Fitting a minibinder to a bacterial acyltransferase

The starting design is a 72-residue minibinder whose three helices gather around a largely hydrophobic helix of its target, a bacterial acyltransferase.

Target: MVIQTIWSPFYLSRKQGMSTWLSRFEPVVFRIPYGMISRFRVLIFRIFGMQLGNRNRFESGRARRLQQIRMGNLNHFTQGWFLWPEDTPSNDHRIIIGNNNYFNRNVMIDACMRIEIGDNNMFGPDVYITDSNHTHGVGLNPHQQPMEKGKVRIGNGCWIGAKAVILKDVQLGDYCVVAAGAVVTRSFPAGSVIMGVPARLKA

Starting design: RRPLETAEEFREWFREQMERVERLQAEMEAGDPDAAAEILRVIAEARERMQDYFQRHGDYALEEELFEEYMP

A model of the two together, with the target as the first chain:
Amino acid sequence: MVIQTIWSPFYLSRKQGMSTWLSRFEPVVFRIPYGMISRFRVLIFRIFGMQLGNRNRFESGRARRLQQIRMGNLNHFTQGWFLWPEDTPSNDHRIIIGNNNYFNRNVMIDACMRIEIGDNNMFGPDVYITDSNHTHGVGLNPHQQPMEKGKVRIGNGCWIGAKAVILKDVQLGDYCVVAAGAVVTRSFPAGSVIMGVPARLKA
Amino acid sequence: RRPLETAEEFREWFREQMERVERLQAEMEAGDPDAAAEILRVIAEARERMQDYFQRHGDYALEEELFEEYMP
Repeated sequence: MVIQTIWSPFYLSRKQGMSTWLSRFEPVVFRIPYGMISRFRVLIFRIFGMQLGNRNRFESGRARRLQQIRMGNLNHFTQGWFLWPEDTPSNDHRIIIGNNNYFNRNVMIDACMRIEIGDNNMFGPDVYITDSNHTHGVGLNPHQQPMEKGKVRIGNGCWIGAKAVILKDVQLGDYCVVAAGAVVTRSFPAGSVIMGVPARLKA
Repeated sequence: RRPLETAEEFREWFREQMERVERLQAEMEAGDPDAAAEILRVIAEARERMQDYFQRHGDYALEEELFEEYMP
């Protein structure tokens, strides 16, 4: 069903005849609708069961099992975010996010057990966070192995570089810096600067 | 209040709620304090009925479909 309402200002602009002088103000005019669209997304999230605080901002993205997601205030998700709890019922929150975090483009959080993110973190584009081992080594028989899961926790004030991967069982302390492209396979204490595949303390 | 028993009934009811929320948000953004109070009540009721329906029917494919349809 196509809905043309005040909420969809792009449909209002379909009434051609807008003067070319209005195009000089296009960035301001179209930025206002994005704010309203983000606030509408939040209303939808609440209806579908997500628990979230105030002043969160969401550009376009995807989620499922919204009742399994909880977050605080002042988070900003840019285009392409992916909040992906396992597609099974649970009364617990598999994704828990604190306050004032920034998620650049295409950040994916893939949680089958529990992923917790604290406050004031910055995530570069294409960061992938998972609490399960979906890669398996040669010689492992999948139906004979238990699920390889392990909670992930990211503290406060961390800077996670572009395309970094954070794997199961990782606990990052406060103020860690993860270099772009690093693959984090183990925990590091507060203040660590780590890089590489597998990630290690900077020499 | 009568439970929603079929996917068709749920879709119709949900569509009506989304139209209502969309209107109320526009009024609230325009500064109407009555709309601001009402939208909270509508959201709470919709969340409750959705949880009841999906717990009873387990139709999470419909839930995902509706989320994708209405999220801009």

Binder Phe14, Met18, Val21, Ile43, Met50 and Phe67 cover target Leu43, Ile44, Ile47 and Phe48, while binder Glu29 and Glu68 form salt bridges with target Arg39 and Arg62. Every structure and effect here is computed, and none is measured.

Trial 1 makes F67I and M71Q. Binder Phe67 lies against target Ile44, Phe45, Phe48, Ala63 and Leu66, and Met71 against target Arg41, Phe45 and Trp81. Can the pair be regarded as beneficial?

Prediction: No, it is severely detrimental. No reliable pose emerges, perhaps because a smaller side chain and a polar one cover the aromatic patch poorly.

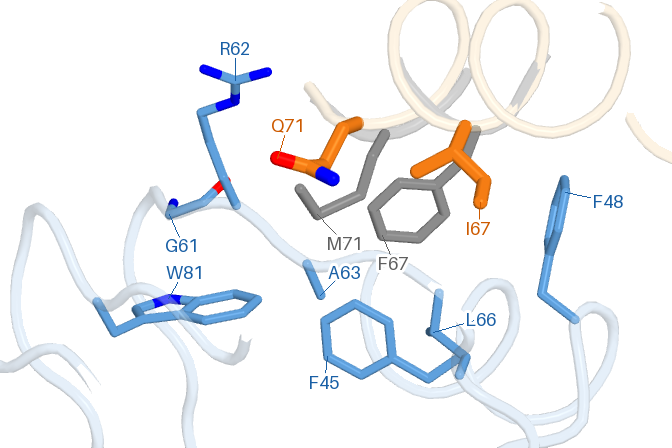
F67I and M71Q, overlaid on the earlier pose near target Phe45, Phe48 and Trp81, with old side chains gray, new ones orange and target residues blue. Only one of the repeated predictions is pictured each time, with dashes for its possible hydrogen bonds; the text goes by what most predictions agree on, which may be fewer bonds.

Trial 2, I43Y, replaces a binder isoleucine touching target Leu43, Arg46 and Ile47. Is the variant at least as good as the start?

Prediction: No, it falls far short. Its placement becomes uncertain, suggesting that tyrosine's ring is too bulky here.

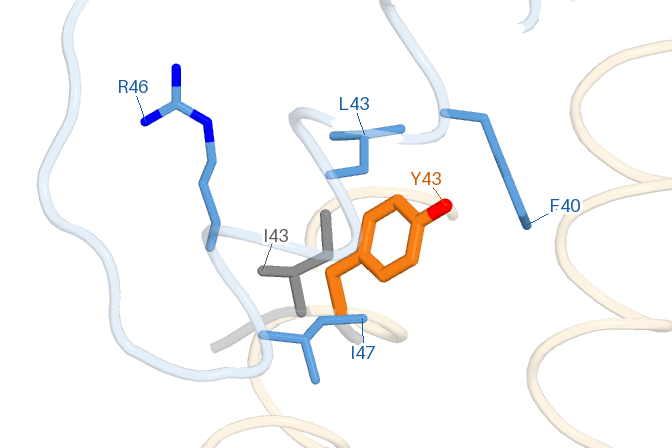
I43Y beside target Leu43, Arg46 and Ile47.

Trial 3 shortens that same isoleucine with I43V and adds E69S, where binder Glu69 has no steady partner. How would engagement change?

Prediction: It strengthens, and both substitutions are carried forward. Val43 touches target Ile47, which binder Met50 releases. Binder Met18 and Glu22 now reach target Phe40, and binder Ile39 meets target Leu43. Valine may let the helices settle closer, though neither substitution is tested alone.

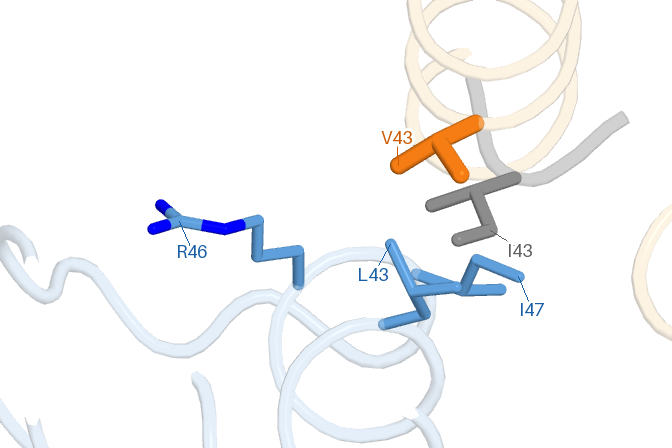
I43V beside target Leu43, Arg46 and Ile47.

Trial 4, S69T, adds a methyl group to binder Ser69, which lacks lasting target contacts. Is affinity gained or lost against the best design so far?

Prediction: Neither; it is roughly conserved. Threonine also finds no partner, and serine stays. Binder Glu64 no longer sits near target Asp87, without evident benefit.

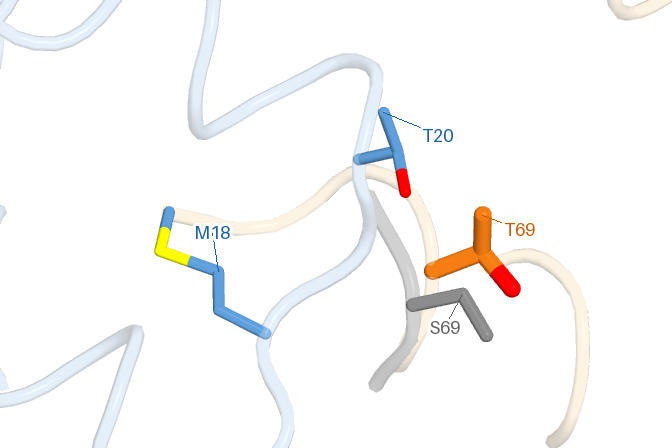
S69T near target Met18 and Thr20.

Trial 5 combines R47Q and F67V. Binder Arg47 hydrogen-bonds to the backbone of target Arg46, Gly49 and Met50, while Phe67 covers the patch around target Phe45. True or false: binding changes very little?

Prediction: False; it deteriorates sharply. The binder has no dependable placement, plausibly because glutamine lacks arginine's reach, valine lacks the ring's surface, or both.

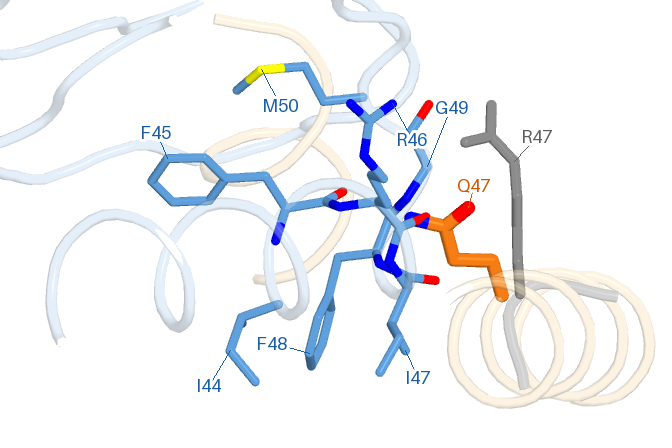
R47Q, overlaid on the earlier pose near target Arg46, Gly49 and Met50.

Trial 6, E63M, replaces a binder glutamate resting on target Phe48. Does it make the binder stickier?

Prediction: No, far less sticky. Though hydrophobic, Met63 only grazes that ring. Binder Met18 trades target Phe40 and Ile44 for Ile47, and binder Gln25 leaves target Leu43. These losses seem to outweigh a new hydrogen bond from binder Tyr60 to target Arg65.

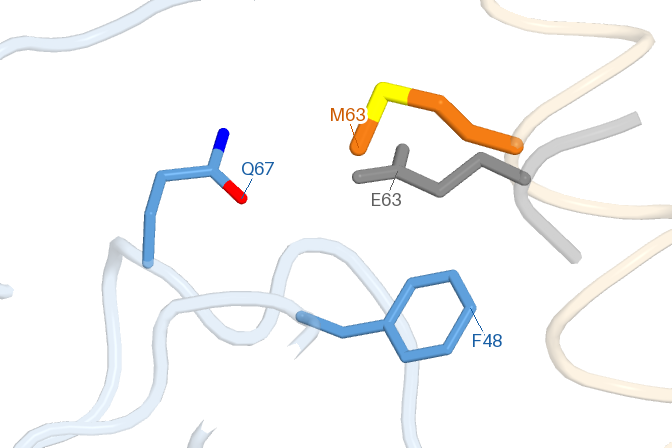
E63M near target Phe48 and Gln67.

Trial 7 makes E29D and S69D. Binder Glu29 touches target Met36 and pairs with Arg39; binder Ser69 is unpartnered. Do these substitutions benefit engagement?

Prediction: No, they are highly detrimental, leaving the pose unresolved. Asp29 may be too short for the salt bridge, although the added charge at 69 could contribute.

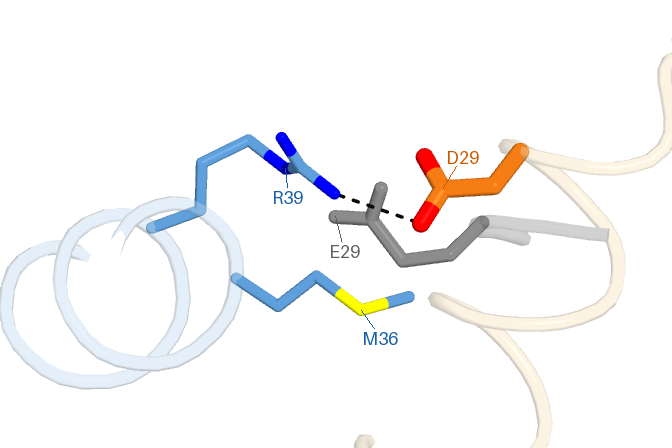
E29D beside target Met36 and Arg39.

Trial 8 brings Y60Q and P72E. Binder Tyr60 leans on target Arg65 and Pro89, and Pro72 on target Trp7, Ile37, Phe40 and Arg41. Does this variant at least match the best design so far?

Prediction: No, it misses by a wide margin. No convincing complex forms, possibly because flexible polar chains cannot reproduce the two rings' packing.

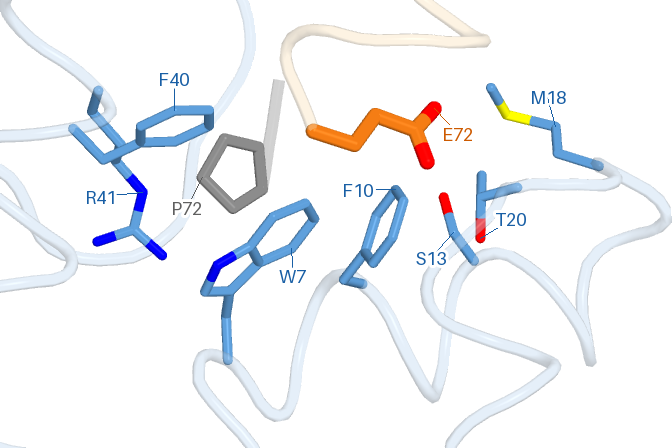
P72E, overlaid on the earlier pose near target Trp7, Phe40 and Arg41.

Trial 9, E64Q, neutralizes a binder glutamate lying near the similarly negative target Asp87. How would engagement respond?

Prediction: It strengthens, and Gln64 is kept. It hydrogen-bonds to the backbone of target Ala63 and rests against target Arg64. The amide probably helps by supplying a hydrogen-bond donor that glutamate lacks, while also removing repulsion.

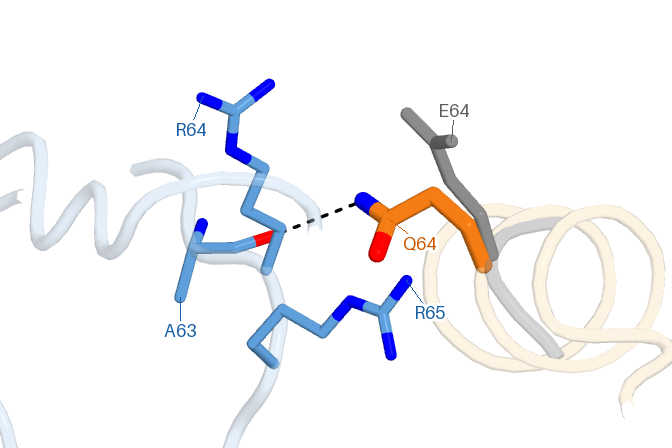
E64Q beside target Ala63, Arg64 and Arg65.

Trial 10 applies S69T to the still unpartnered serine, now in the Gln64 design. Does affinity rise or fall?

Prediction: Neither; it stays about level. Thr69 merely brushes target Met18, apparently too lightly to matter, and serine remains.

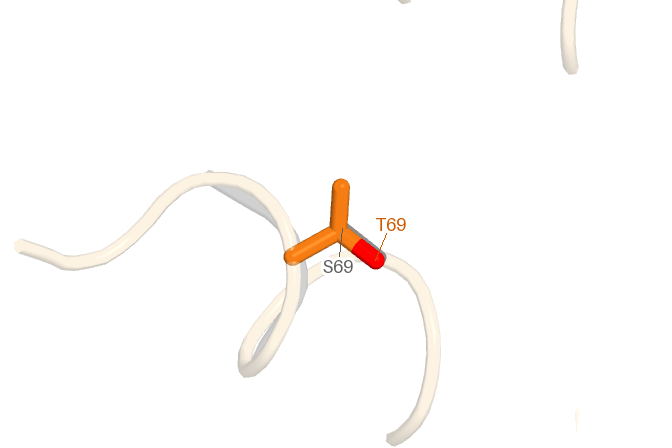
S69T, with no target residue close enough to draw.

Trial 11 joins E29R with E63D. Binder Glu29 pairs with target Arg39, and Glu63 contacts target Phe48. True or false: binding hardly changes?

Prediction: False; it worsens greatly, and the pose becomes unreliable. Arg29 would face another positive charge, and the shorter Asp63 may lose its packing; either could be responsible.

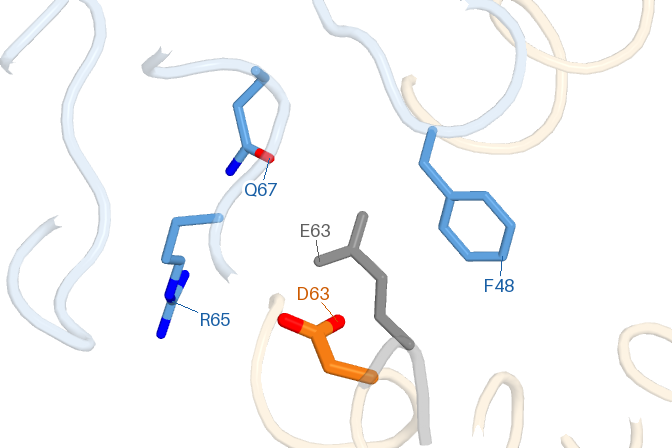
E63D, overlaid on the earlier pose near target Phe48, Arg65 and Gln67.

Trial 12, R15A, trims a first-helix binder arginine that has no stable target contact. Is the result stickier?

Prediction: No, about equally sticky. Alanine makes no steady contact either, which probably explains the tolerance. Arg15 is retained.

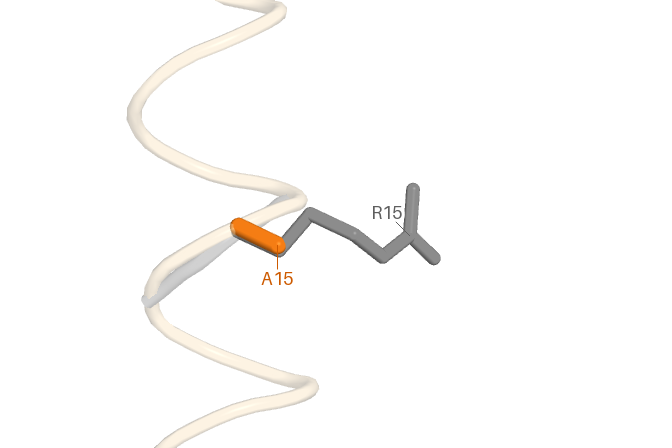
R15A, with no target residue within drawing range.

Trial 13 pairs M28Q with S69T, at two binder positions without consistent target contacts. Can this be called beneficial?

Prediction: No, it is detrimental. Neither new residue engages, but the pose shifts. Binder Met18 exchanges target Phe40 for Ile47, binder Gln25 loses target Leu43, and binder Arg47 loses its hydrogen bond to target Gly49. Since S69T alone changes little, suspicion falls on M28Q, perhaps through altered packing within the binder.

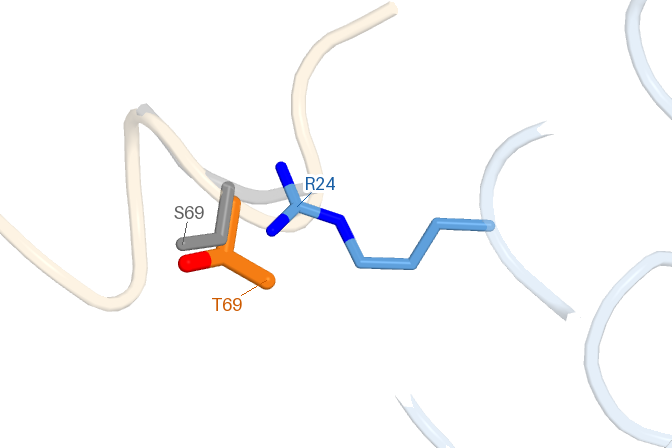
S69T near target Arg24, with the old binder overlaid on the new pose.

Trial 14 makes M18R and Y60W. Binder Met18 covers target Phe40 and Ile44, and Tyr60 meets target Arg65 and Pro89. Does the variant clear the bar set by the best design so far?

Prediction: No, it falls far below, with no trustworthy pose. Burying arginine's charge against hydrophobic residues is a likely cost, though tryptophan's bulk may also interfere.

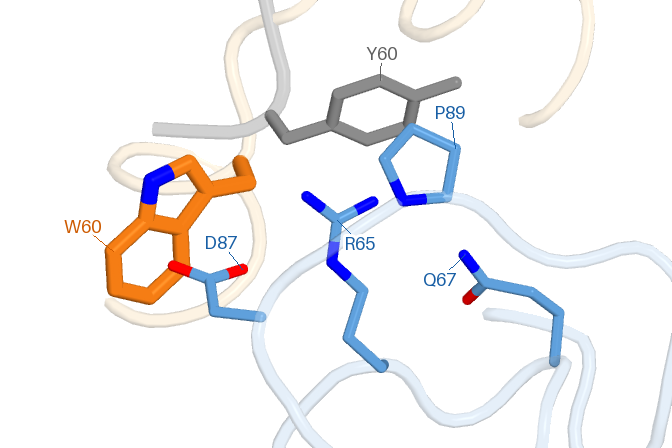
Y60W near target Arg65, Asp87 and Pro89.

Trial 15, E19A, removes a first-helix binder charge that has no regular target partner. How would this change engagement?

Prediction: It leaves engagement essentially unchanged. Ala19 likewise finds no partner, suggesting a position outside the interface, and Glu19 stays.

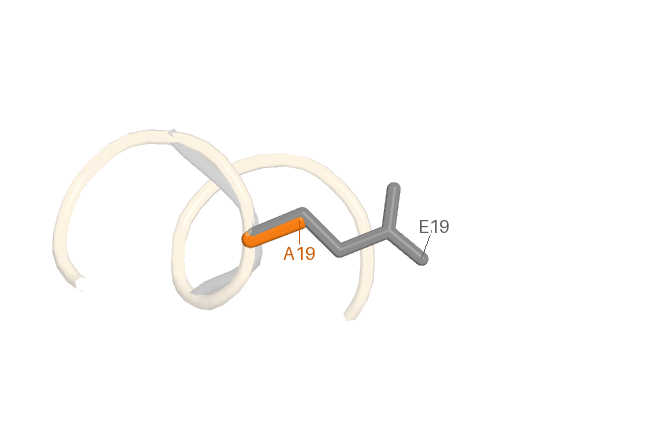
E19A, with the old binder overlaid on the new pose and no target residue near enough to draw.

The best design overall carries I43V, E64Q and E69S. It is predicted to engage far better than the start, through a confidently modelled interface.

Final design: RRPLETAEEFREWFREQMERVERLQAEMEAGDPDAAAEILRVVAEARERMQDYFQRHGDYALEQELFESYMP

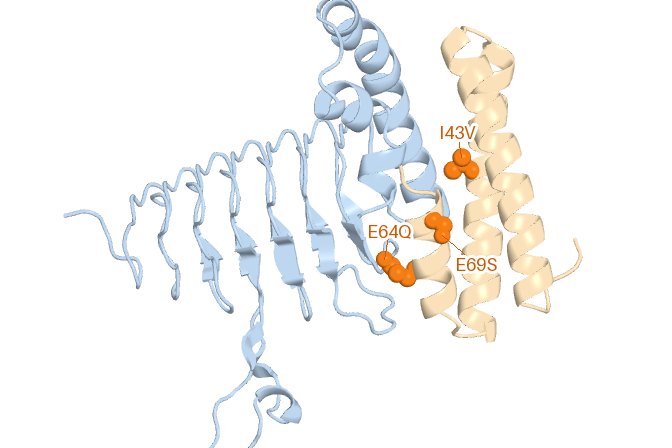
The final complex, target pale blue and binder pale orange, with the side chains from I43V, E64Q and E69S as orange spheres.

The predictions favor a binder that covers the target helix from Phe40 to Phe48 with nonpolar side chains: methionine at binder position 18, a compact residue such as valine at 43, and phenylalanine at 67, supported by Met71 and Pro72. Around this core they favor keeping binder Tyr60 and Glu63, a long acidic Glu29 facing target Arg39, and the donors Arg47 and Gln64 to reach the target backbone. Several of these preferences rest on paired substitutions.

Binder positions 15 and 19 tolerate alanine, and 69 accepts serine or threonine, but Met28 seems worth keeping despite lacking a target partner. The predictions argue against a bulky ring at 43, methionine at 63, a smaller residue at 67, charge at 18, and a shortened or reversed charge at 29.